Client: A lone aspartate sits beside a hydrophobic helix face and an exposed strand on my target, an acyl-CoA thioesterase from Alphaproteobacteria. What does such a site want from a 65-residue minibinder?

The target sequence is MSEYYEQPLPIRTYDIDFAGIVSNIVFIRWLEDLRLGLLDEAYPLIRALAEDIAPILLSTRISYRRPVTIADPLVGRMRVAGLTRVRWRLAAEFSVNGAVHAEAEQEGLFMRLSTRRPIAIPEPIRRWHSG

The starting binder is SNPYFVLPPGTYEFIPGDVVFKIDVRDKDMARVYIYFRGKLVKEKVVPVEELNRVIREETEELER

Predicted structure:
């Protein structure tokens, strides 16, 4: 069973649209923050880069259910929702006081930098996913 | 602010309410946007990446009334 990586997500004044609501695009930055935090627990980016490996994002889907405002105590969480040999799929939720305001799914792969070719999902990611 | 809007190349599907935005980013500057309402493609446009948030908000408001 996959574990969630979770962190609070501070909201800044420049994240807010003129309507007082967090802009839709800001969530992409937060997804990157969550992904980096999850990686730091499983396969830190600095270690991956030293091993000639980089994570590559292919797609993002995000659904917005309720607005988020600057006063909201926003929490994001992300888990590895599935793996194939070469692809990993991530699921994320953005919650305020336990209620989900937005949810997302991302898909990516890992690439060997020197060859610019996809590789199999690194073993540290598989171990983190399977427990 | 500043804008930190570096939207990596890739595909994106933003779903505010009943409107679906399918967005294809090939480079850092421009995105191709396909807008669906109730399952039907209603608009297609190419916009600067820094305008995406405004486009998503305005088109959603327009289509939902």
């Amino acid at each position: 069973m996959s574990e969630y990586y979770e962190q609070p997500l501070p909201i800044r004044t420049y994240d807010i649209d003129f309507a007082g609501i967090v802009s839709n695009i800001v969530f992409i930055r937060w997804l990157e923050d969550l992904r980096l935090g999850l990686l730091d627990e499983a396969y830190p980016l600095i270690r991956a880069l030293a091993e000639d490996i980089a994570p590559i994002l292919l797609s993002t889907r995000i659904s917005y259910r309720r607005p988020v405002t600057i006063a909201d105590p926003l929490v994001g969480r992300m888990r590895v929702a599935g793996l194939t040999r070469v692809r990993w799929r991530l699921a994320a939720e953005f919650s305020v006081n336990g209620a989900v305001h937005a949810e997302a799914e991302q898909e990516g792969l890992f690439m060997r930098l020197s060859t610019r070719r996809p590789i199999a999902i690194p073993e540290p990611i598989r171990r983190w996913h399977s427990g | 602010s500043n804008p930190y809007f570096v939207l990596p190349p890739g595909t994106y599907e933003f779903i505010p309410g009943d409107v679906v935005f399918k967005i294809d980013v090939r480079d850092k500057d421009m995105a191709r946007v396909y807008i669906y309402f109730r399952g039907k493609l209603v608009k297609e446009k190419v916009v600067p990446v820094e305008e995406l948030n405004r486009v998503i908000r305005e088109e959603t408001e327009e289509l939902e009334r």

Consultant: The structures and binding effects are computed, not measured, and may be mistaken. Your aspartate is target Asp17, which meets Asn53 and Arg57 of the binder's helix. The binder's first strand pairs with the target strand running from Leu58 to Tyr64, while its hydrophobic side chains cover target Ile25 and Ile28. Each mutant is made from the reference, meaning the best design so far, and its edits carry forward only if it improves on that.

Client: I'm curious whether changing binder Ile15 to Met leaves the target bound more firmly than the starting design does.

Consultant: No, less firmly, by prediction. Met keeps the strand's backbone hydrogen bonds to target Ile62 and Tyr64 and still lies against Arg61 and Ser63. Binder Tyr4 leaves target Arg29, but the contacts offer no clear explanation.

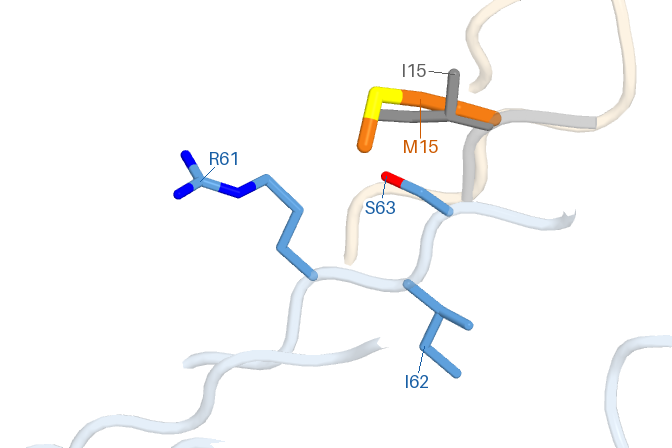
Binder Ile15 to Met, with the old side chain gray, the new one orange, and target Arg61, Ile62 and Ser63 blue. Dashes in these pictures mark polar contacts in a single prediction; some don't hold up in repeat predictions, and the text doesn't count them.

Client: Does the Glu13 to Leu mutant bind more tightly than the reference?

Consultant: No, it is predicted to bind far less tightly. Glu13 pairs its backbone with target Thr60 and Ile62 and rests against Arg61, whereas the mutant cannot be placed reliably. An acidic side chain plausibly suits that positive neighbor better than a hydrocarbon does.

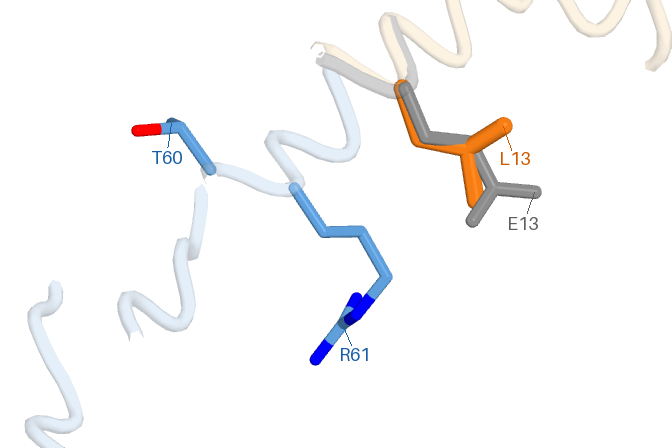
Binder Glu13 to Leu, beside target Thr60 and Arg61.

Client: Is binding lower or higher after Phe5 to Val?

Consultant: Higher, as modelled, so Val5 enters the reference. In this binder loop, Phe only grazes target Ile25, while Val settles against both Ile25 and Ile28. A compact, branched side chain seems to fit the helix face better, even though binder Tyr4 loses target Arg29 and binder Leu52 loses target Ile25.

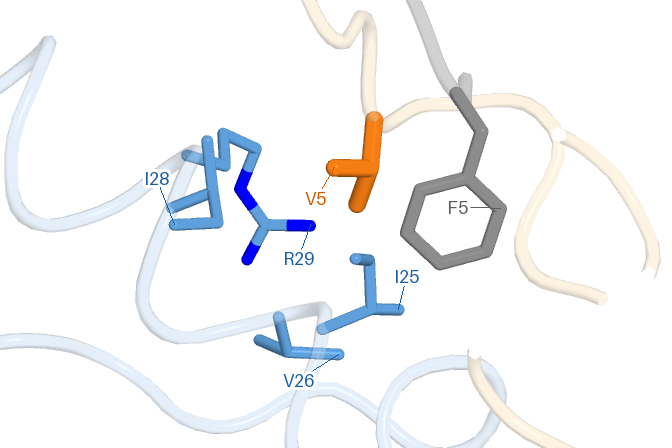
Binder Phe5 to Val, with target Ile25, Val26, Ile28 and Arg29.

Client: Would Val5 to Ser leave the target held more firmly?

Consultant: No, less firmly in the prediction. Ser gives up target Ile25 and Ile28 and finds no lasting partner, although binder Leu52 regains Ile25. It is probably too small and polar for that patch.

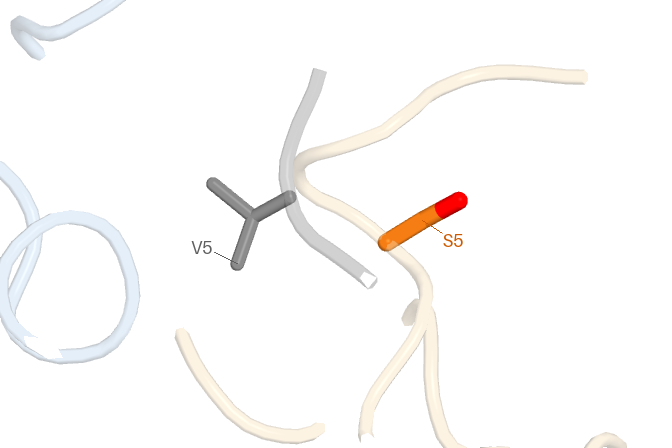
Binder Val5 to Ser, with the old binder laid onto the new pose and no target residue close enough to draw.

Client: Does the mutant combining Tyr4 to Met, Tyr12 to Trp and Arg57 to Glu bind more tightly?

Consultant: No, predicted binding is far weaker, and no dependable arrangement emerges. In the reference, Tyr4 touches target Tyr14, Tyr12 covers target Ile28 and Thr60, and Arg57 forms a salt bridge with target Asp17. Crowding by Trp or repulsion by Glu could contribute, but the edits cannot be separated.

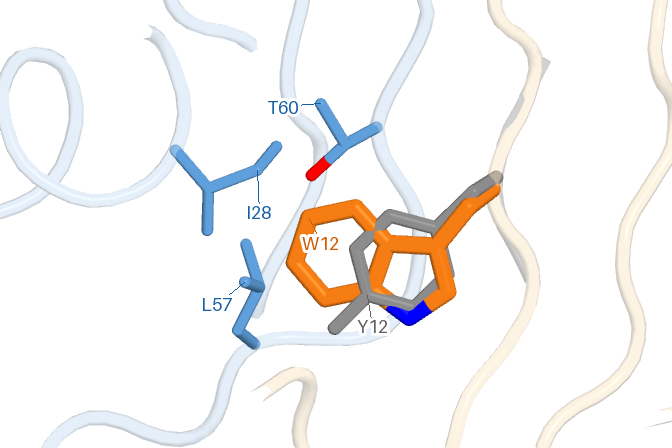
Binder Tyr12 to Trp, with target Ile28, Leu57 and Thr60.

Client: Is binding lower or higher after Leu7 to Tyr?

Consultant: Much lower, as computed. Either residue reaches from the loop to target Ile25 and Ile28. With Tyr, however, binder Asn2 loses its hydrogen bond to the target Tyr14 backbone, and binder Asn53 loses those to target Ser23 and the Asn24 backbone. Accommodating the hydroxyl-bearing ring may shift the binder.

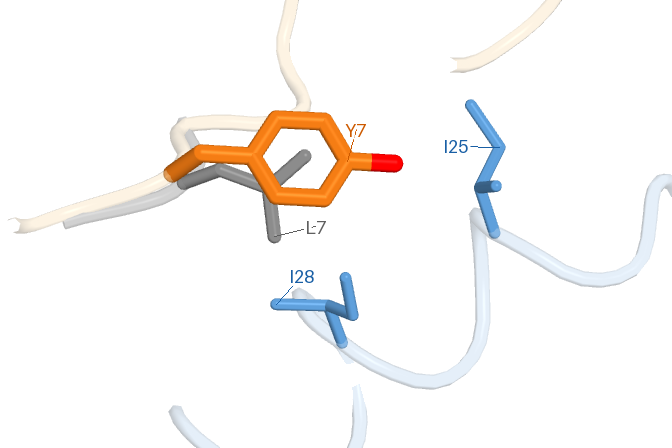
Binder Leu7 to Tyr, beside target Ile25 and Ile28.

Client: I'd appreciate your insight on Val5 to Asp, Ile15 to Val and Arg57 to Ala together. Is the target bound more firmly?

Consultant: No, the expected hold is far less firm. Asp5 abandons target Ile25 and Ile28, Val15 keeps the strand pairing but no longer reaches target Arg61, and Ala57 cannot bridge to target Asp17. Binder Asn2 also loses its hydrogen bond. Any of these losses could matter.

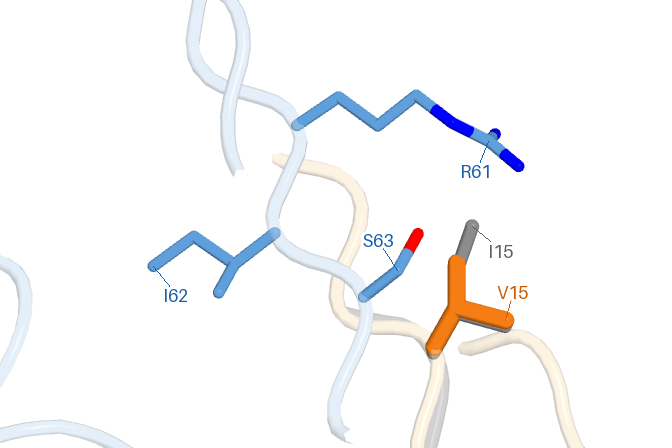
Binder Ile15 to Val, with target Arg61, Ile62 and Ser63.

Client: Does the helix mutant with Asn53 to His, Arg57 to Glu and Glu61 to His bind more tightly?

Consultant: No, far less tightly, by prediction. Asn53 hydrogen-bonds to target Asp17, Ser23 and the backbone of Asn24 and Ile25, whereas His53 merely brushes Ile25. Glu57 brings a like charge near target Asp17, and His61 loses a faint contact with target Phe18. Binder Val5 and Phe14 also lose some packing. Lost hydrogen bonds and repulsion are both plausible causes.

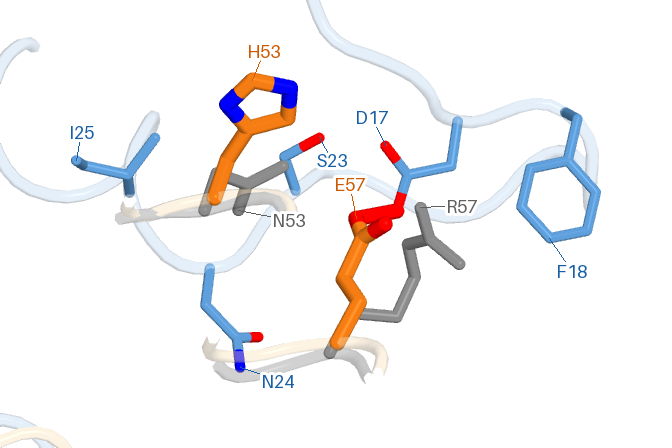
Binder Asn53 to His and Arg57 to Glu, with target Asp17, Phe18, Ser23, Asn24 and Ile25.

Client: Is binding lower or higher after Asn53 to Gln?

Consultant: Higher in the prediction, and Gln53 joins Val5 in the reference. The longer amide keeps the hydrogen bonds to the backbone of target Asn24 and Ile25, and trades those to Asp17 and Ser23 for one to the Asn24 side chain. Binder Val5 gains target Val26, and binder Ile56 gains target Asn24. The extra reach may seat the helix better, outweighing the loss of Arg57's salt bridge and of packing by binder Leu7 and Phe14 against target Ile25.

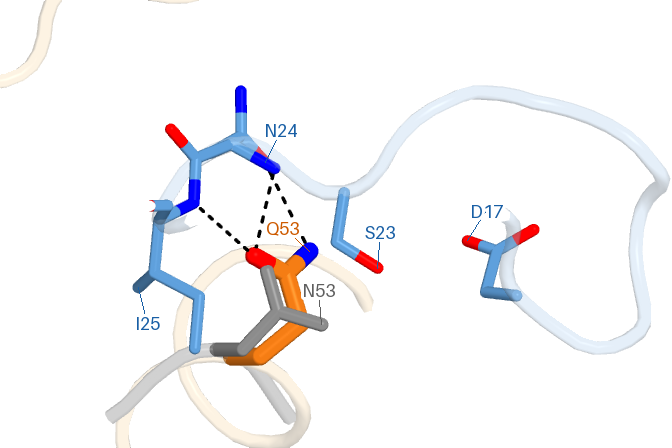
Binder Asn53 to Gln, with target Asp17, Ser23, Asn24 and Ile25.

Client: On this new reference, does Glu13 to Leu leave the target bound more firmly?

Consultant: No, the modelled hold is again far less firm. The mutant has no trustworthy placement to replace Glu13's contacts with target Thr60, Arg61 and Ile62. Leu could in principle make the same backbone bonds, which suggests that the side chain matters.

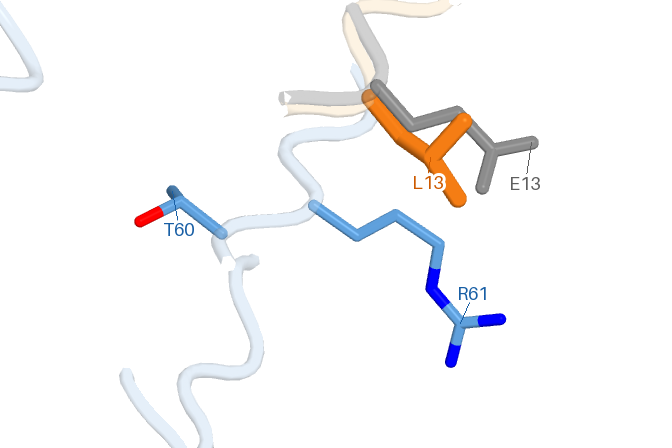
Binder Glu13 to Leu, laid onto the earlier design's pose, with target Thr60 and Arg61.

Client: Does the Tyr12 to Arg mutant bind more tightly?

Consultant: No, it is expected to bind far less tightly, and its position is uncertain. Tyr12 extends from the binder strand over target Ile28 and Thr60. A flexible, charged chain is probably a poor substitute for that ring.

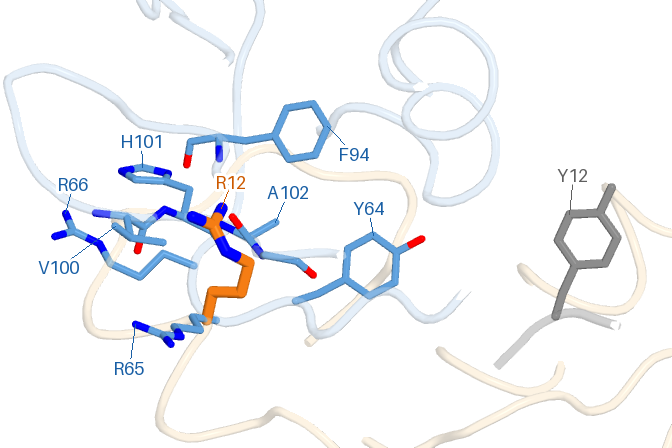
Binder Tyr12 to Arg, laid onto the earlier design's pose, with target residues including Tyr64, Arg65, Arg66 and Phe94.

Client: Is binding lower or higher after Val5 to Leu?

Consultant: Lower, as predicted. Val touches target Ile25 and Val26, but Leu keeps only Ile25, which binder Phe14 also regains. Taken with Phe and Ser, this suggests that the position needs a compact shape as well as hydrophobicity.

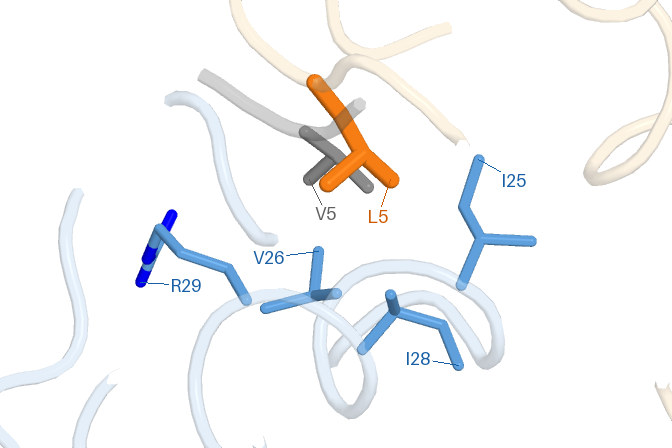
Binder Val5 to Leu, with target Ile25, Val26, Ile28 and Arg29.

Client: I wonder whether Gln53 to Arg leaves the target bound more firmly.

Consultant: No, far less firmly, as computed. Binder Arg53 and Arg57 both form salt bridges with target Asp17, and Arg53 bonds to the target Ile16 backbone. But Gln's hydrogen bonds to target Asn24 and Ile25 vanish, binder Asn2 loses target Tyr14, and binder Val5 loses target Val26. Charge pairing apparently cannot replace the amide's fit.

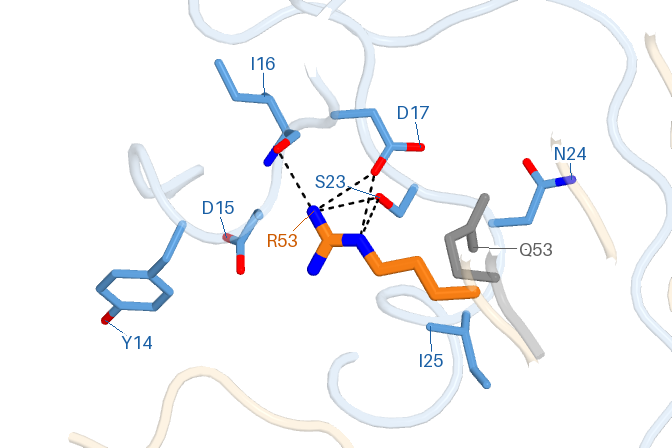
Binder Gln53 to Arg, with target residues including Ile16, Asp17, Ser23, Asn24 and Ile25.

Client: Does the mutant with Tyr12 to Leu, Glu13 to Lys and Gln53 to Glu bind more tightly?

Consultant: No, far less tightly by prediction, with no reliable complex. It removes the ring over target Ile28, puts a positive residue where Glu meets target Arg61, and swaps the amide at target Asn24 for an acid. Each could hurt, and none can be singled out.

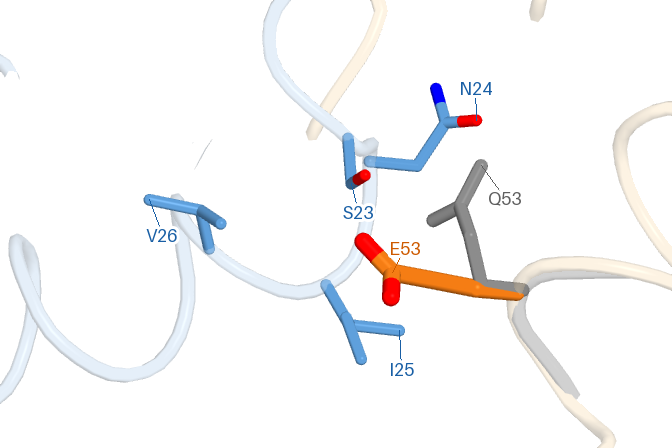
Binder Gln53 to Glu, laid onto the earlier design's pose, with target Ser23, Asn24, Ile25 and Val26.

Client: Is binding lower or higher after Tyr12 to Asn, Pro16 to Tyr and Arg57 to Tyr?

Consultant: Much lower, as modelled. Asn12 loses target Ile28 and scarcely reaches Thr60, while Tyr57 loses Arg's contact with target Phe18. Tyr16 keeps target Tyr64 and adds a hydrogen bond to Asn24, and binder Pro8 moves against target Ile28. Those gains seem insufficient, though each edit's share is unknown.

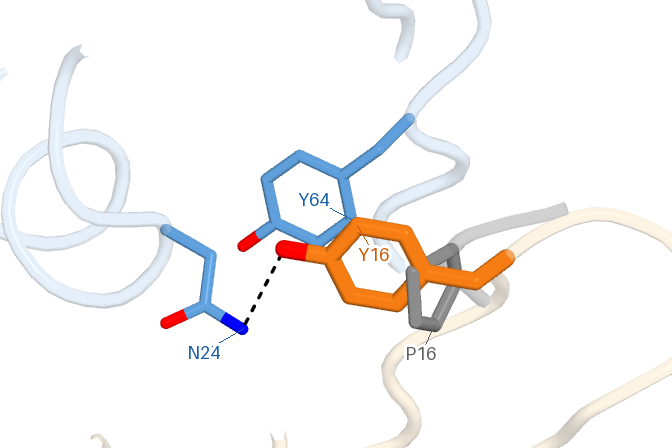
Binder Pro16 to Tyr, with target Asn24 and Tyr64.

Client: Would Leu7 to Phe leave the target held more firmly?

Consultant: No, about as firmly in the prediction, so Leu7 stays. Phe makes fuller contact with target Ile25 and Ile28, which Leu only skims here, but binder Val5 loses target Val26. The effects may cancel. Tyr's poor showing could therefore reflect its hydroxyl, although that edit belongs to a different reference.

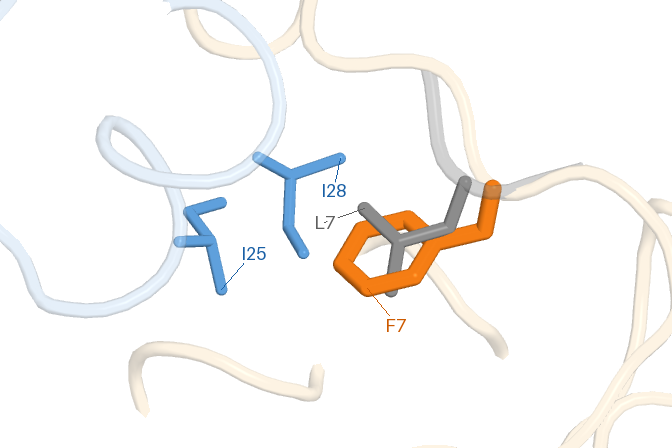
Binder Leu7 to Phe, beside target Ile25 and Ile28.

Client: Does the Tyr12 to Lys mutant bind more tightly?

Consultant: No, computed binding is far weaker. As with Arg, no convincing placement remains once the ring over target Ile28 and Thr60 is gone. That surface appears ill suited to a long, positive side chain.

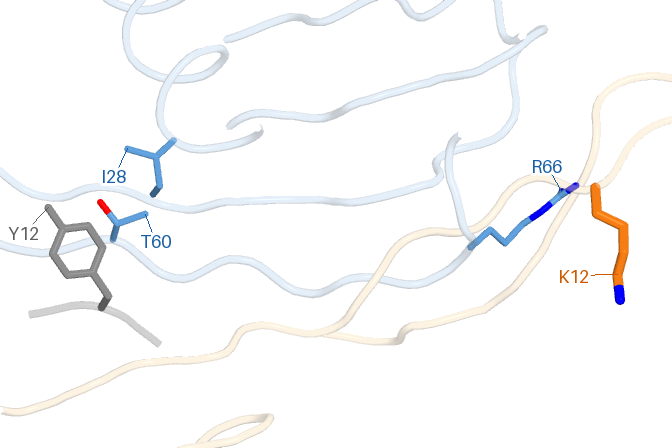
Binder Tyr12 to Lys, laid onto the earlier design's pose, with target Ile28, Thr60 and Arg66.

Client: Is binding lower or higher after Pro8 to Ser, Phe14 to Leu and Pro16 to Ile?

Consultant: Higher, by prediction, and all three enter the reference. Ser8 in the loop lightly touches target Leu57, where Pro has no steady partner. Leu14 keeps target Ile62 and Tyr64 but gives up Ile28, and Ile16 lies against target Tyr64 as Pro does. The contacts do not explain the gain. Replacing prolines might ease the backbone, but no single edit can take the credit.

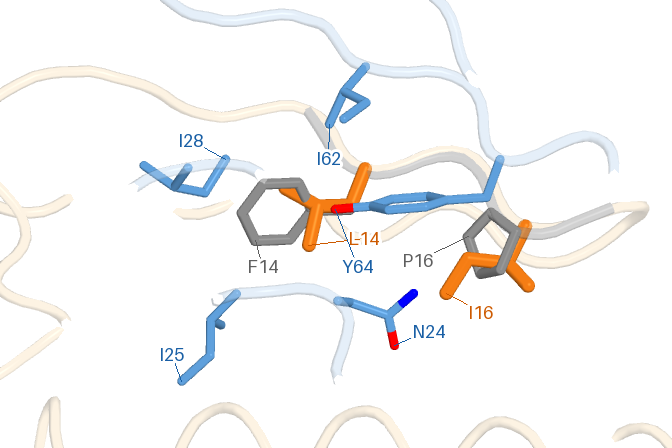
Binder Phe14 to Leu and Pro16 to Ile, with target Asn24, Ile25, Ile28, Ile62 and Tyr64.

Client: I'm curious whether Glu59 to Tyr leaves the target bound more firmly.

Consultant: No, about as firmly, as modelled, so Glu59 stays. Neither residue at this helix position makes lasting contact with the target, which probably explains the indifference.

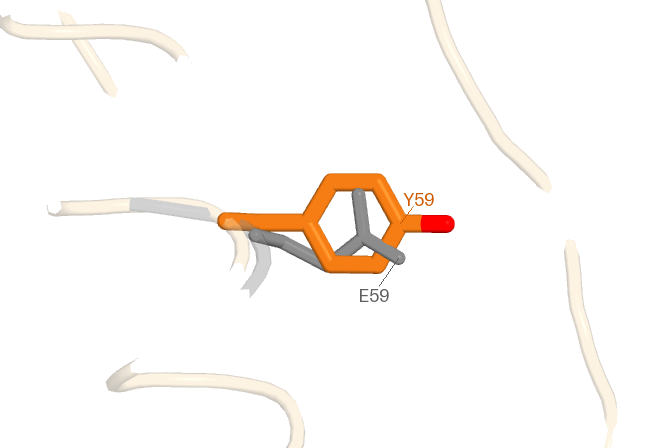
Binder Glu59 to Tyr, with no target residue close enough to draw.

Client: Which design comes out best overall?

Consultant: The one carrying Phe5 to Val, Pro8 to Ser, Phe14 to Leu, Pro16 to Ile and Asn53 to Gln. It is predicted to bind far better than the start, and its interface is modelled with confidence.

Its sequence is SNPYVVLSPGTYELIIGDVVFKIDVRDKDMARVYIYFRGKLVKEKVVPVEELQRVIREETEELER

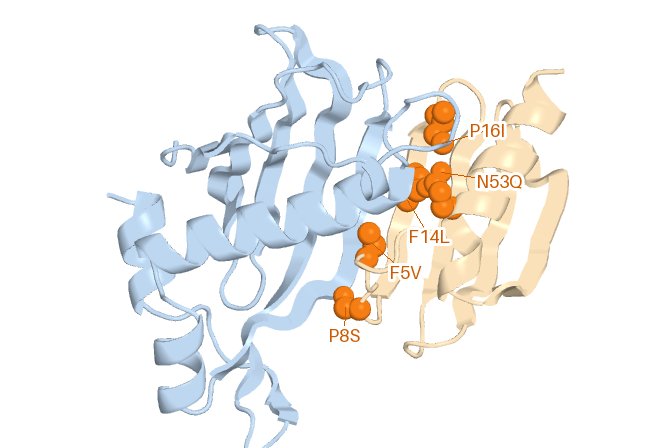
The whole final complex, with the target pale blue, the binder pale orange and the side chains that differ from the start as orange spheres.

Client: So what does this target want from a binder?

Consultant: The predictions favor a strand whose Thr11, Glu13 and Ile15 pair through the backbone with target Leu58, Thr60, Ile62 and Tyr64. Along it, they prefer Tyr12 over target Ile28, acidic Glu13 beside target Arg61, and branched Ile15 rather than Met. Binder Leu14 and Ile16 provide hydrophobic cover for target Tyr64, though they are supported only as a set with Ser8.

In the binder's loop, the predictions favor compact, hydrophobic Val5 against target Ile25 and Val26, with Leu or Phe at position 7. In its helix, they favor a neutral amide at 53, preferably Gln, bonding to the backbone of target Asn24 and Ile25. A salt bridge to target Asp17 appears dispensable.

On the binder, they argue against Ser or larger hydrophobic residues at 5, Tyr at 7, positive charge at 12, Leu at 13, and trading the amide at 53 for Arg.